# Mutating a helical minibinder against a copper chaperone

The target is a copper chaperone from Massilia cavernae, or possibly one domain of it: MSHNARIDAPIHMREIPMTYINLQLASSLHEAAVSRVVRALRAVPGVHAVDAQSEKSTVGINFDQDRTSQQELENVLADIGHRAKQNHSNGSCCGSCGG

The starting binder has 86 residues: SEPLLESIAFLAIMIVRQAADGEDIRDAARQFRRLLRRAPGISAEEIIARAERHVERRYSDMPRRERRRLLRRVRRVIRRGVRRRQ

Backbone model:
Amino acid sequence: MSHNARIDAPIHMREIPMTYINLQLASSLHEAAVSRVVRALRAVPGVHAVDAQSEKSTVGINFDQDRTSQQELENVLADIGHRAKQNHSNGSCCGSCGG
Amino acid sequence: SEPLLESIAFLAIMIVRQAADGEDIRDAARQFRRLLRRAPGISAEEIIARAERHVERRYSDMPRRERRRLLRRVRRVIRRGVRRRQ
């Protein structure tokens, strides 16, 4: 049972490229902008569902990692004026930008 | 496994919400079924628990009655999808 079946994979990581992320936007998401954000993200190949919530200024995205990436989706958001918070948590302004 | 579970639960929620808005659900439904077939070891109960957690975290401002109705429909989608997986 041991060492035989495991060697065939890393194929498991390759065959299940679908993932979900939830991005916090850097600025408030106005309700009027929700449709534009959803449309822009859904236009990216590999994106299958988008949930933009104006009340929380968040965007949930289900996408295929073989066809796109979190960075590409963040770039799309930035291009339309709805930049996501950066993952290094150092916004721009200072030593007080979150902590 | 965990990214797959999160994706399946999210797609089930979006199928219900998009259908309620009169939007085309064909792509979301296709991906939902595809992922279920690739996850034969994930039970309906596991997917439902993840969807419930997602709704609690992401739709906390939704009125309680509306959240309960959403979850009832999501549970139905998930159970039907798992039953048809084979």

The site is mostly a face of the target's beta sheet, where Met18, Tyr20, Ala49 and Gly60 offer packing surface among polar Asn22, His48, Asp51, Gln53 and Asn62. Target Arg42, Glu55 and Lys56 add charges nearby. All structures and binding effects here are computed, not measured.

## Round 1: serine 7 to aspartate, leucine 35 to arginine, aspartate 61 to glutamate

Binder Ser7 in helix 1 hydrogen-bonds to target Asn62, Leu35 in helix 2 rests on target Met18, and loop residue Asp61 lies near the target's like-charged Glu55. The result is a large predicted loss, with no reliable binding pose. New charges against the sheet may be costly to desolvate.

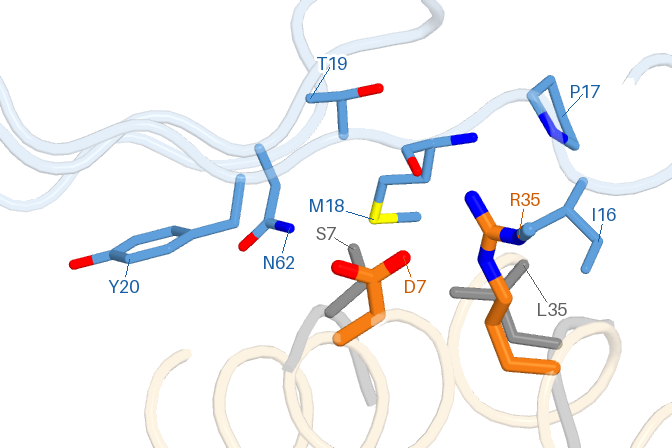
Serine 7 to aspartate and leucine 35 to arginine near target Met18 and Asn62, with old side chains gray, new ones orange and target residues blue. The close-ups each come from a single predicted structure, whose polar contacts are dashed; a bond that most other predictions lack is treated as absent in the text.

## Round 2: alanine 19 to arginine, histidine 54 to phenylalanine

Binder Ala19 has no consistent target contact, while His54 in helix 3 leans on target Tyr20. This pair is far inferior by the score. The complex cannot be modelled confidently, so contacts offer no explanation.

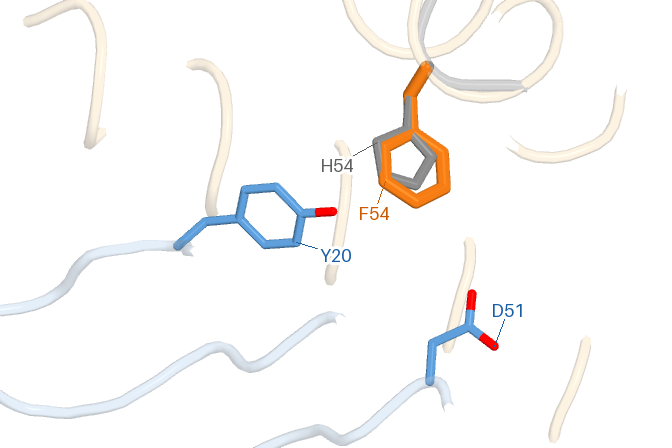
Histidine 54 to phenylalanine, overlaid on the earlier pose beside target Tyr20 and Asp51.

## Round 3: glutamate 6 to tryptophan, serine 7 to aspartate, histidine 54 to tyrosine

Binder Glu6 and His54 both touch target Tyr20, and Ser7 bonds to target Asn62. The mutations are expected to hurt badly, and the pose becomes uncertain. Asp7 appears in a second loss, though crowding by the larger rings is also plausible.

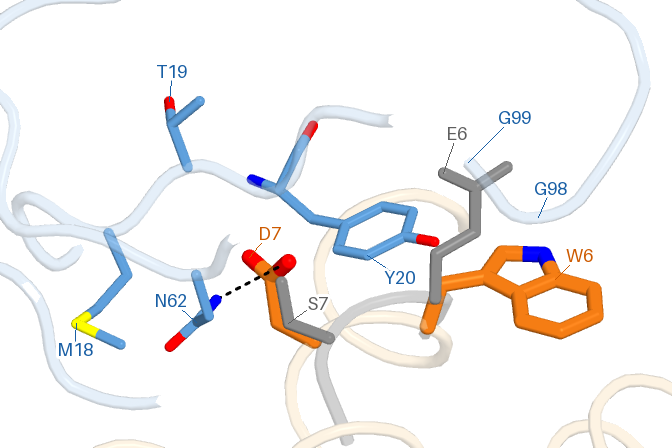
Serine 7 to aspartate and glutamate 6 to tryptophan near target Tyr20 and Asn62.

## Round 4: leucine 4 to isoleucine, methionine 14 to arginine, leucine 35 to methionine

Binder Leu4 touches target Ile16, Met14 covers target Ala49 and Asp51, and Leu35 meets target Met18. The set is predicted to impair binding severely. No dependable pose emerges, but arginine may suit the small nonpolar patch at target Ala49 poorly.

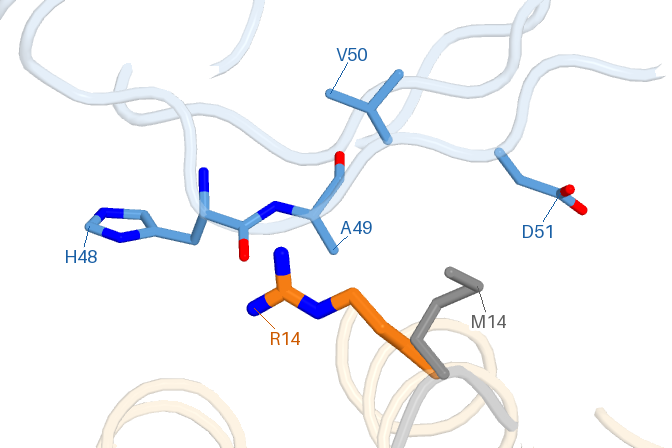
Methionine 14 to arginine, overlaid on the earlier pose by target Ala49 and Asp51.

## Round 5: phenylalanine 10 to methionine, aspartate 27 to glutamate, arginine 58 to glycine

Binder Phe10 spans target Tyr20, Ala49, Asp51, Gly60 and Asn62. Binder Asp27 bonds to target His48, and Arg58 contacts target Asn22 and Gln53. A large predicted loss follows, without a trustworthy pose. Removing the central ring could cost packing, and glycine could loosen helix 3.

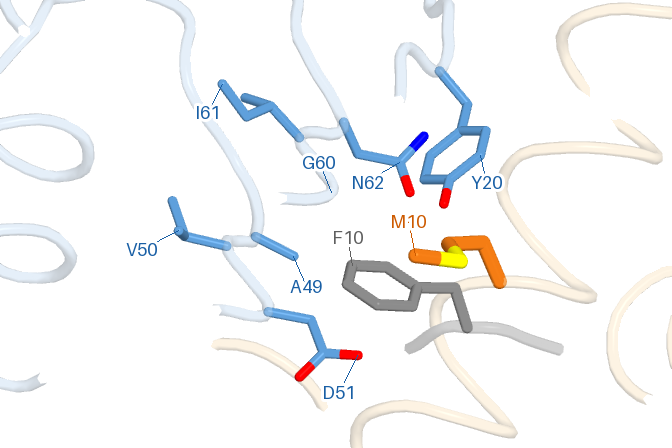
Phenylalanine 10 to methionine over target Tyr20, Ala49 and Gly60.

## Round 6: leucine 11 to isoleucine, aspartate 27 to isoleucine, tyrosine 59 to tryptophan

Binder Leu11 sits against target Asn62, while Asp27 and Tyr59 hydrogen-bond to target His48 and Asp51, respectively. By the score, the variant is far inferior. Its placement is unresolved, but losing the carboxylate and hydroxyl behind those bonds may contribute.

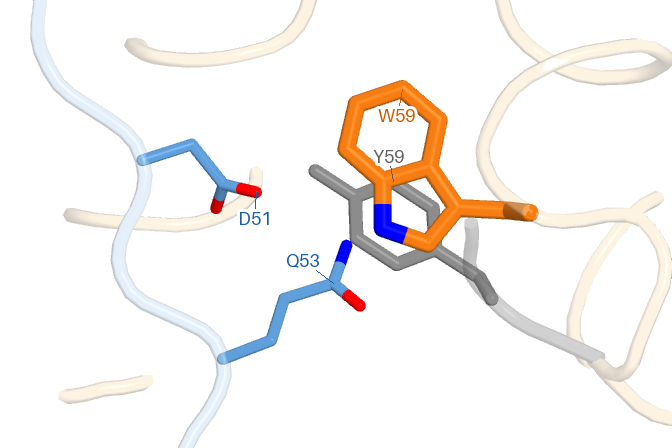
Tyrosine 59 to tryptophan beside target Asp51 and Gln53.

## Round 7: serine 7 to histidine, leucine 11 to alanine, arginine 38 to glutamine

Binder Ser7 and Leu11 both meet target Asn62, and Arg38 grazes target Glu15. These changes are expected to hurt greatly, leaving no convincing pose. Enlarging one neighbour of target Asn62 while shrinking another may spoil the fit.

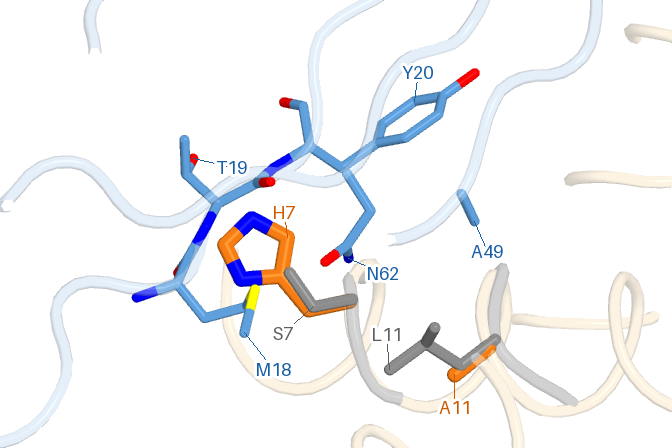
Serine 7 to histidine and leucine 11 to alanine, overlaid on the earlier pose around target Asn62.

## Round 8: phenylalanine 10 to valine, aspartate 27 to glutamine, arginine 58 to glutamine

Binder Phe10 covers the sheet's centre, Asp27 bonds to target His48, and Arg58 reaches target Asn22 and Gln53. The predicted loss is large, so the starting design remains the current lead. There is no reliable pose, but valine is probably too short to replace the ring.

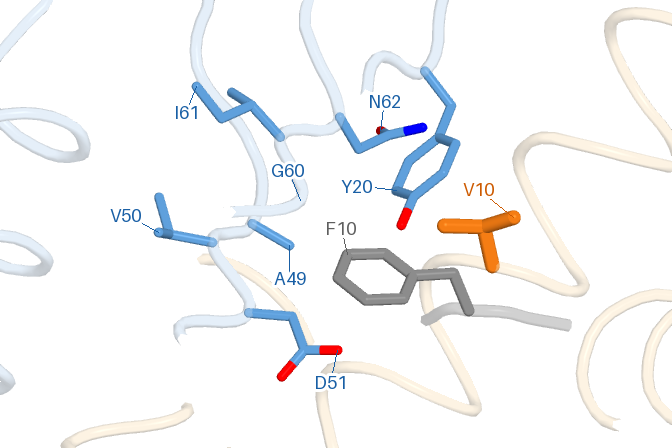
Phenylalanine 10 to valine facing target Tyr20, Gly60 and Asn62.

## Round 9: proline 3 to arginine, methionine 14 to valine, aspartate 61 to glycine

Binder Pro3 brushes target Met18, Met14 lies over target Ala49 and Asp51, and Asp61 is close to target Glu55. The combination is predicted to improve binding and becomes the current lead.

Binder Arg3 now touches target Thr19, Val14 retains target Ala49, and the Gly61 backbone bonds to target Glu55. Binder Gln18 gains a bond to the target's Val50 backbone, while Ser60 loses one to target Lys56. Relieving charge repulsion is a plausible benefit, though no mutation is tested alone.

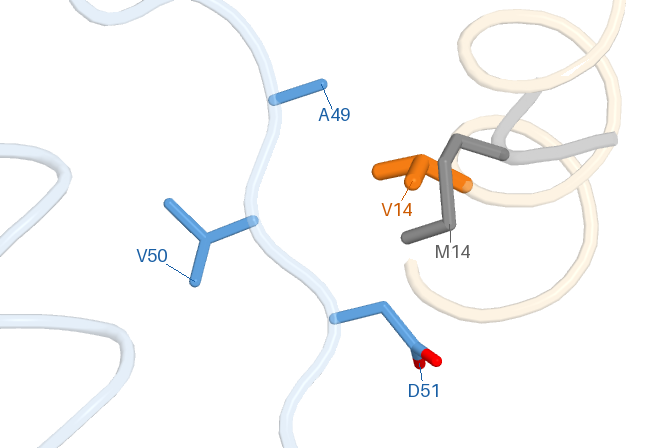
Methionine 14 to valine next to target Ala49, Val50 and Asp51.

## Round 10: alanine 9 to valine, histidine 54 to phenylalanine

Binder Ala9 makes no lasting target contact, and His54 lies against target Tyr20. The pair is superior by the score, and both mutations carry forward.

Binder Val9 stays off the interface, Phe54 keeps the contact with target Tyr20, and the Arg57 backbone gains a bond to target Lys56. A less polar ring may pack better on tyrosine. Since Phe54 is accepted here, Arg19 becomes the likelier culprit in round 2, although the background differs.

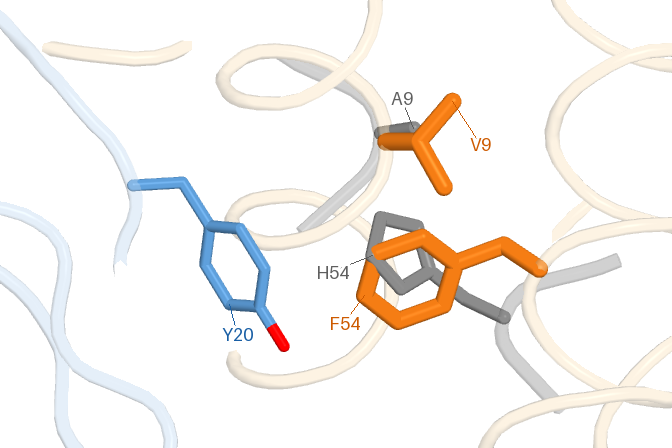
Histidine 54 to phenylalanine and alanine 9 to valine, with target Tyr20.

## Round 11: leucine 35 to tyrosine, tyrosine 59 to phenylalanine

Binder Leu35 contacts target Met18, while Tyr59 bonds to target Asp51 and touches target Gln53. Together the mutations give a large predicted loss.

Binder Tyr35 adds hydrogen bonds to target His48 and Asn62, but binder Asp27 loses its bond to that histidine. Binder Phe59 still touches target Gln53 but lacks the hydroxyl for target Asp51. The new bonds apparently do not repay the lost ones.

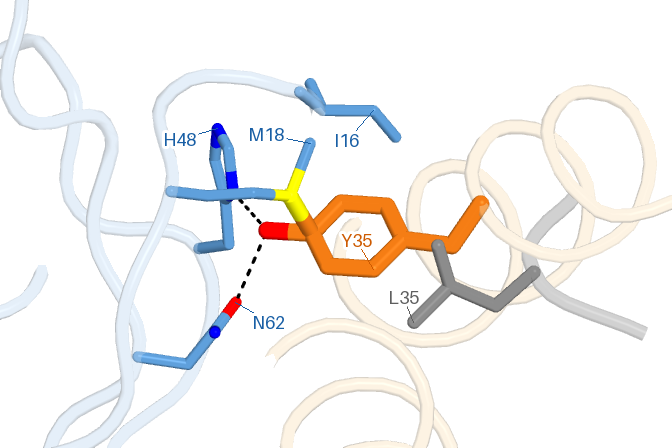
Leucine 35 to tyrosine among target Met18, His48 and Asn62.

## Round 12: glutamate 6 to methionine, glutamate 23 to methionine, arginine 58 to glutamate

Binder Glu6 touches target Tyr20, and loop residue Glu23 forms a salt bridge with target Arg42. Binder Arg58 rests on target Asn22 and bonds through its backbone to target Gln53. The set is expected to help and joins the current lead.

Binder Met6 and Met23 pack against their predecessors' partners. Binder Glu58 hydrogen-bonds to target Tyr20 and Asn22, and its backbone to target Gln53 and Lys56. Giving the tyrosine both a nonpolar neighbour and a hydrogen-bond partner may outweigh the lost salt bridge.

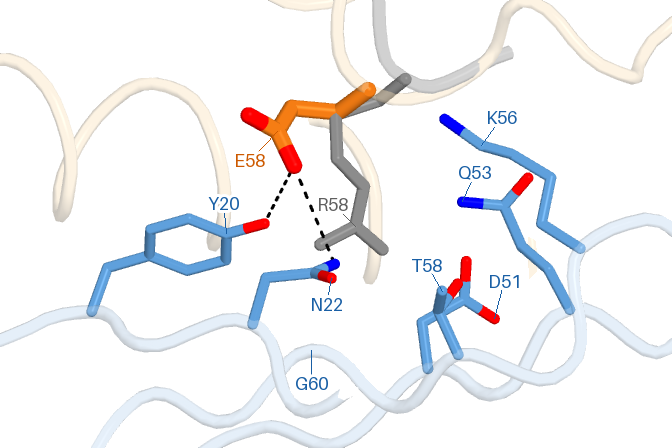
Arginine 58 to glutamate near target Tyr20, Asn22, Gln53 and Lys56.

## Round 13: phenylalanine 10 to isoleucine, aspartate 27 to isoleucine, tyrosine 59 to threonine

Binder Phe10 now also reaches target Val50 and Ile61, while binder Asp27 and Tyr59 still bond to target His48 and Asp51. This variant is far inferior to the current lead by the score and has no credible pose. Stripping both rings and a carboxylate probably removes too much of the interface.

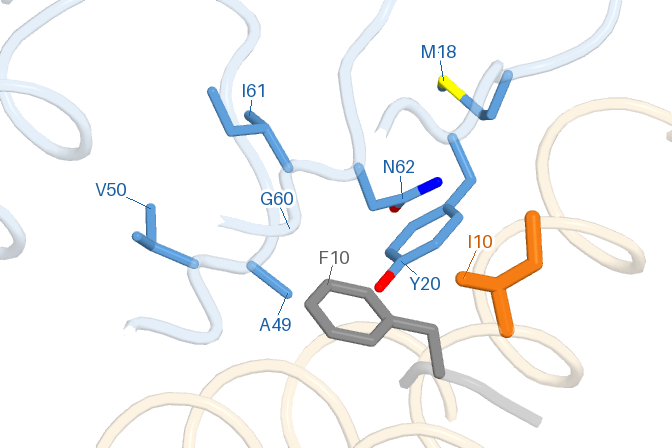
Phenylalanine 10 to isoleucine above target Tyr20, Ala49 and Gly60.

## Round 14: phenylalanine 10 to valine, tyrosine 59 to leucine

Binder Phe10 and Tyr59 both contact target Asp51 and its surroundings. Replacing them is predicted to impair binding sharply, and the docking is uncertain. Binder Asp27 is retained this time, suggesting that at least one of the aromatic residues matters in its own right.

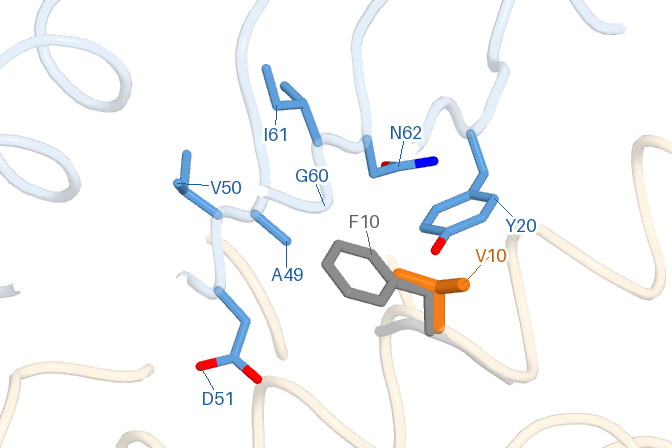
Phenylalanine 10 to valine, overlaid on the earlier pose at target Tyr20, Asp51 and Gly60.

## Round 15: methionine 6 to valine, valine 14 to threonine

Binder Met6 lies on target Tyr20, and Val14 on target Ala49. Predicted binding is essentially unchanged, and the current lead stays. Both replacements keep those contacts, suggesting that compact side chains suffice here.

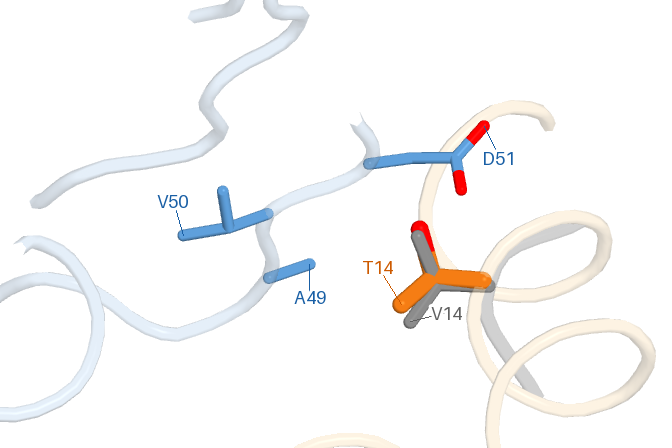
Valine 14 to threonine beside target Ala49 and Asp51.

## Round 16: arginine 38 to alanine, glutamate 58 to arginine, glycine 61 to serine

Binder Arg38 bonds to the target's Glu15 backbone, Glu58 bonds to target Tyr20 and Asn22, and binder Gly61 skims target Glu55 and Lys56. The variant is about level by the score and is not kept.

Binder Ala38 touches target Ile16, and Ser61 touches target Glu55. Binder Arg58 bonds to target Asn22 and forms a salt bridge with target Asp51. Either charge seems able to find partners from position 58, which cautions against crediting round 12 to glutamate alone.

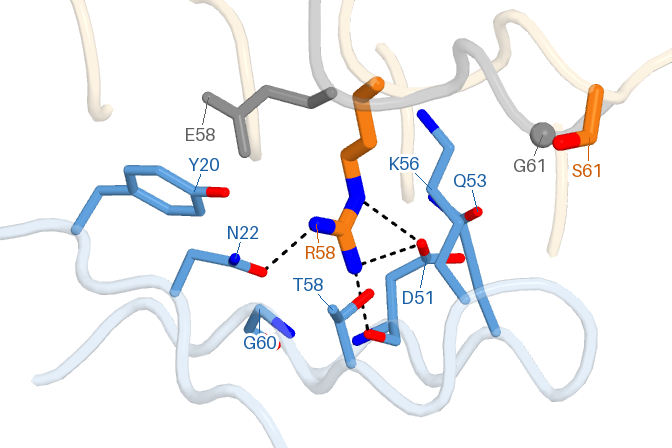
Glutamate 58 to arginine and glycine 61 to serine, with target Asn22, Asp51 and Lys56.

## Round 17: arginine 3 to threonine, leucine 4 to methionine, glutamine 18 to leucine

Binder Arg3 makes only glancing contacts, Leu4 meets target Ile16, and Gln18 bonds to the target's Arg42 and Val50 backbone. The mutations are expected to hurt substantially, and no pose is well supported. Leucine's side chain cannot replace glutamine's hydrogen bonds, which is one possible cause.

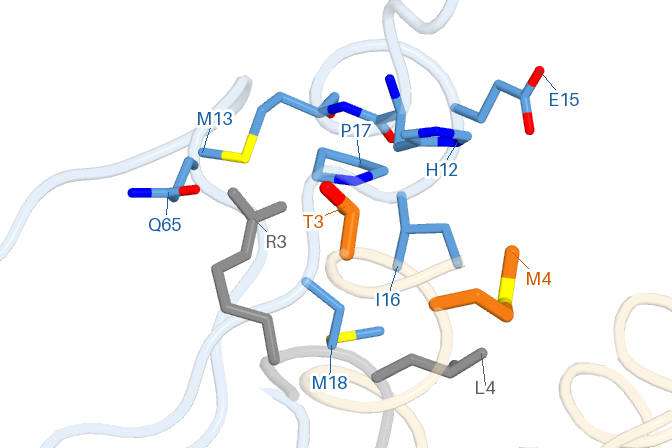
Arginine 3 to threonine and leucine 4 to methionine, overlaid on the earlier pose near target Ile16 and Met18.

## Round 18: leucine 11 to threonine, leucine 35 to phenylalanine, arginine 38 to histidine

Binder Leu11 contacts target Asn62, Leu35 contacts target Met18, and Arg38 bonds to the target's Glu15 backbone. The outcome is a large predicted loss.

Binder Thr11 bonds to target Asn62, Phe35 touches target Met18 and His48, and binder His38 also meets that methionine. Meanwhile, binder Asp27 loses its bond to target His48, and binder Met23 and Asp24 lose contacts with target Arg42. As in round 11, a ring at position 35 may disturb this side of the interface.

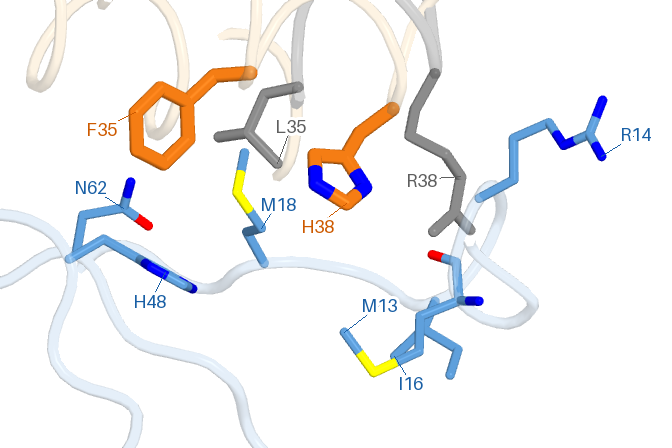
Arginine 38 to histidine and leucine 35 to phenylalanine near target Met18 and His48, with the old binder overlaid on the new pose.

## The final design and what the target wants

The best design comes from round 12, includes the mutations of rounds 9 and 10, and is far superior to the start by the score, with a confidently modelled interface: SERLLMSIVFLAIVIVRQAADGMDIRDAARQFRRLLRRAPGISAEEIIARAERFVEREYSGMPRRERRRLLRRVRRVIRRGVRRRQ

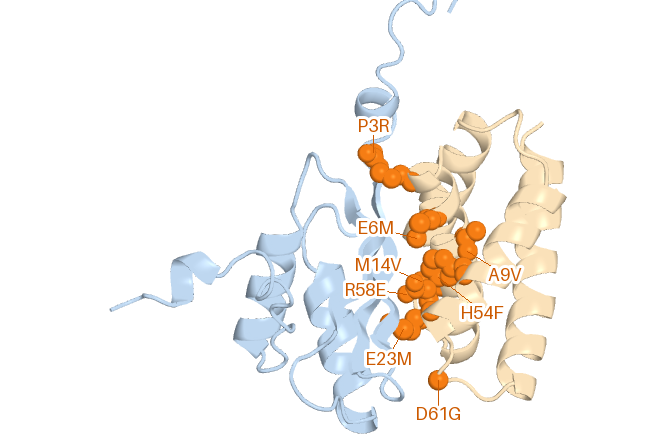
The final complex, with the target pale blue, the binder pale orange and side chains that differ from the start as orange spheres.

The predictions favor an aromatic centre, with binder Phe10 spread across the sheet and Tyr59 offering its hydroxyl to target Asp51. Around it, they favor small Ser7 and aliphatic Leu11 at target Asn62, Leu35 at target Met18, and hydrogen bonds from Asp27 to target His48 and from Gln18 to target Arg42 and Val50. Because mutations come in groups, these individual roles are inferences.

The favored design also places nonpolar binder residues 6 and 54 against target Tyr20, a compact residue 14 on target Ala49, and a small neutral residue 61 near target Glu55. Binder position 58 accommodates glutamate or arginine. The predictions argue against nonaromatic replacements at binder positions 10 and 59, aspartate or histidine at 7, arginine at 14, and rings at 35, even when those rings add contacts.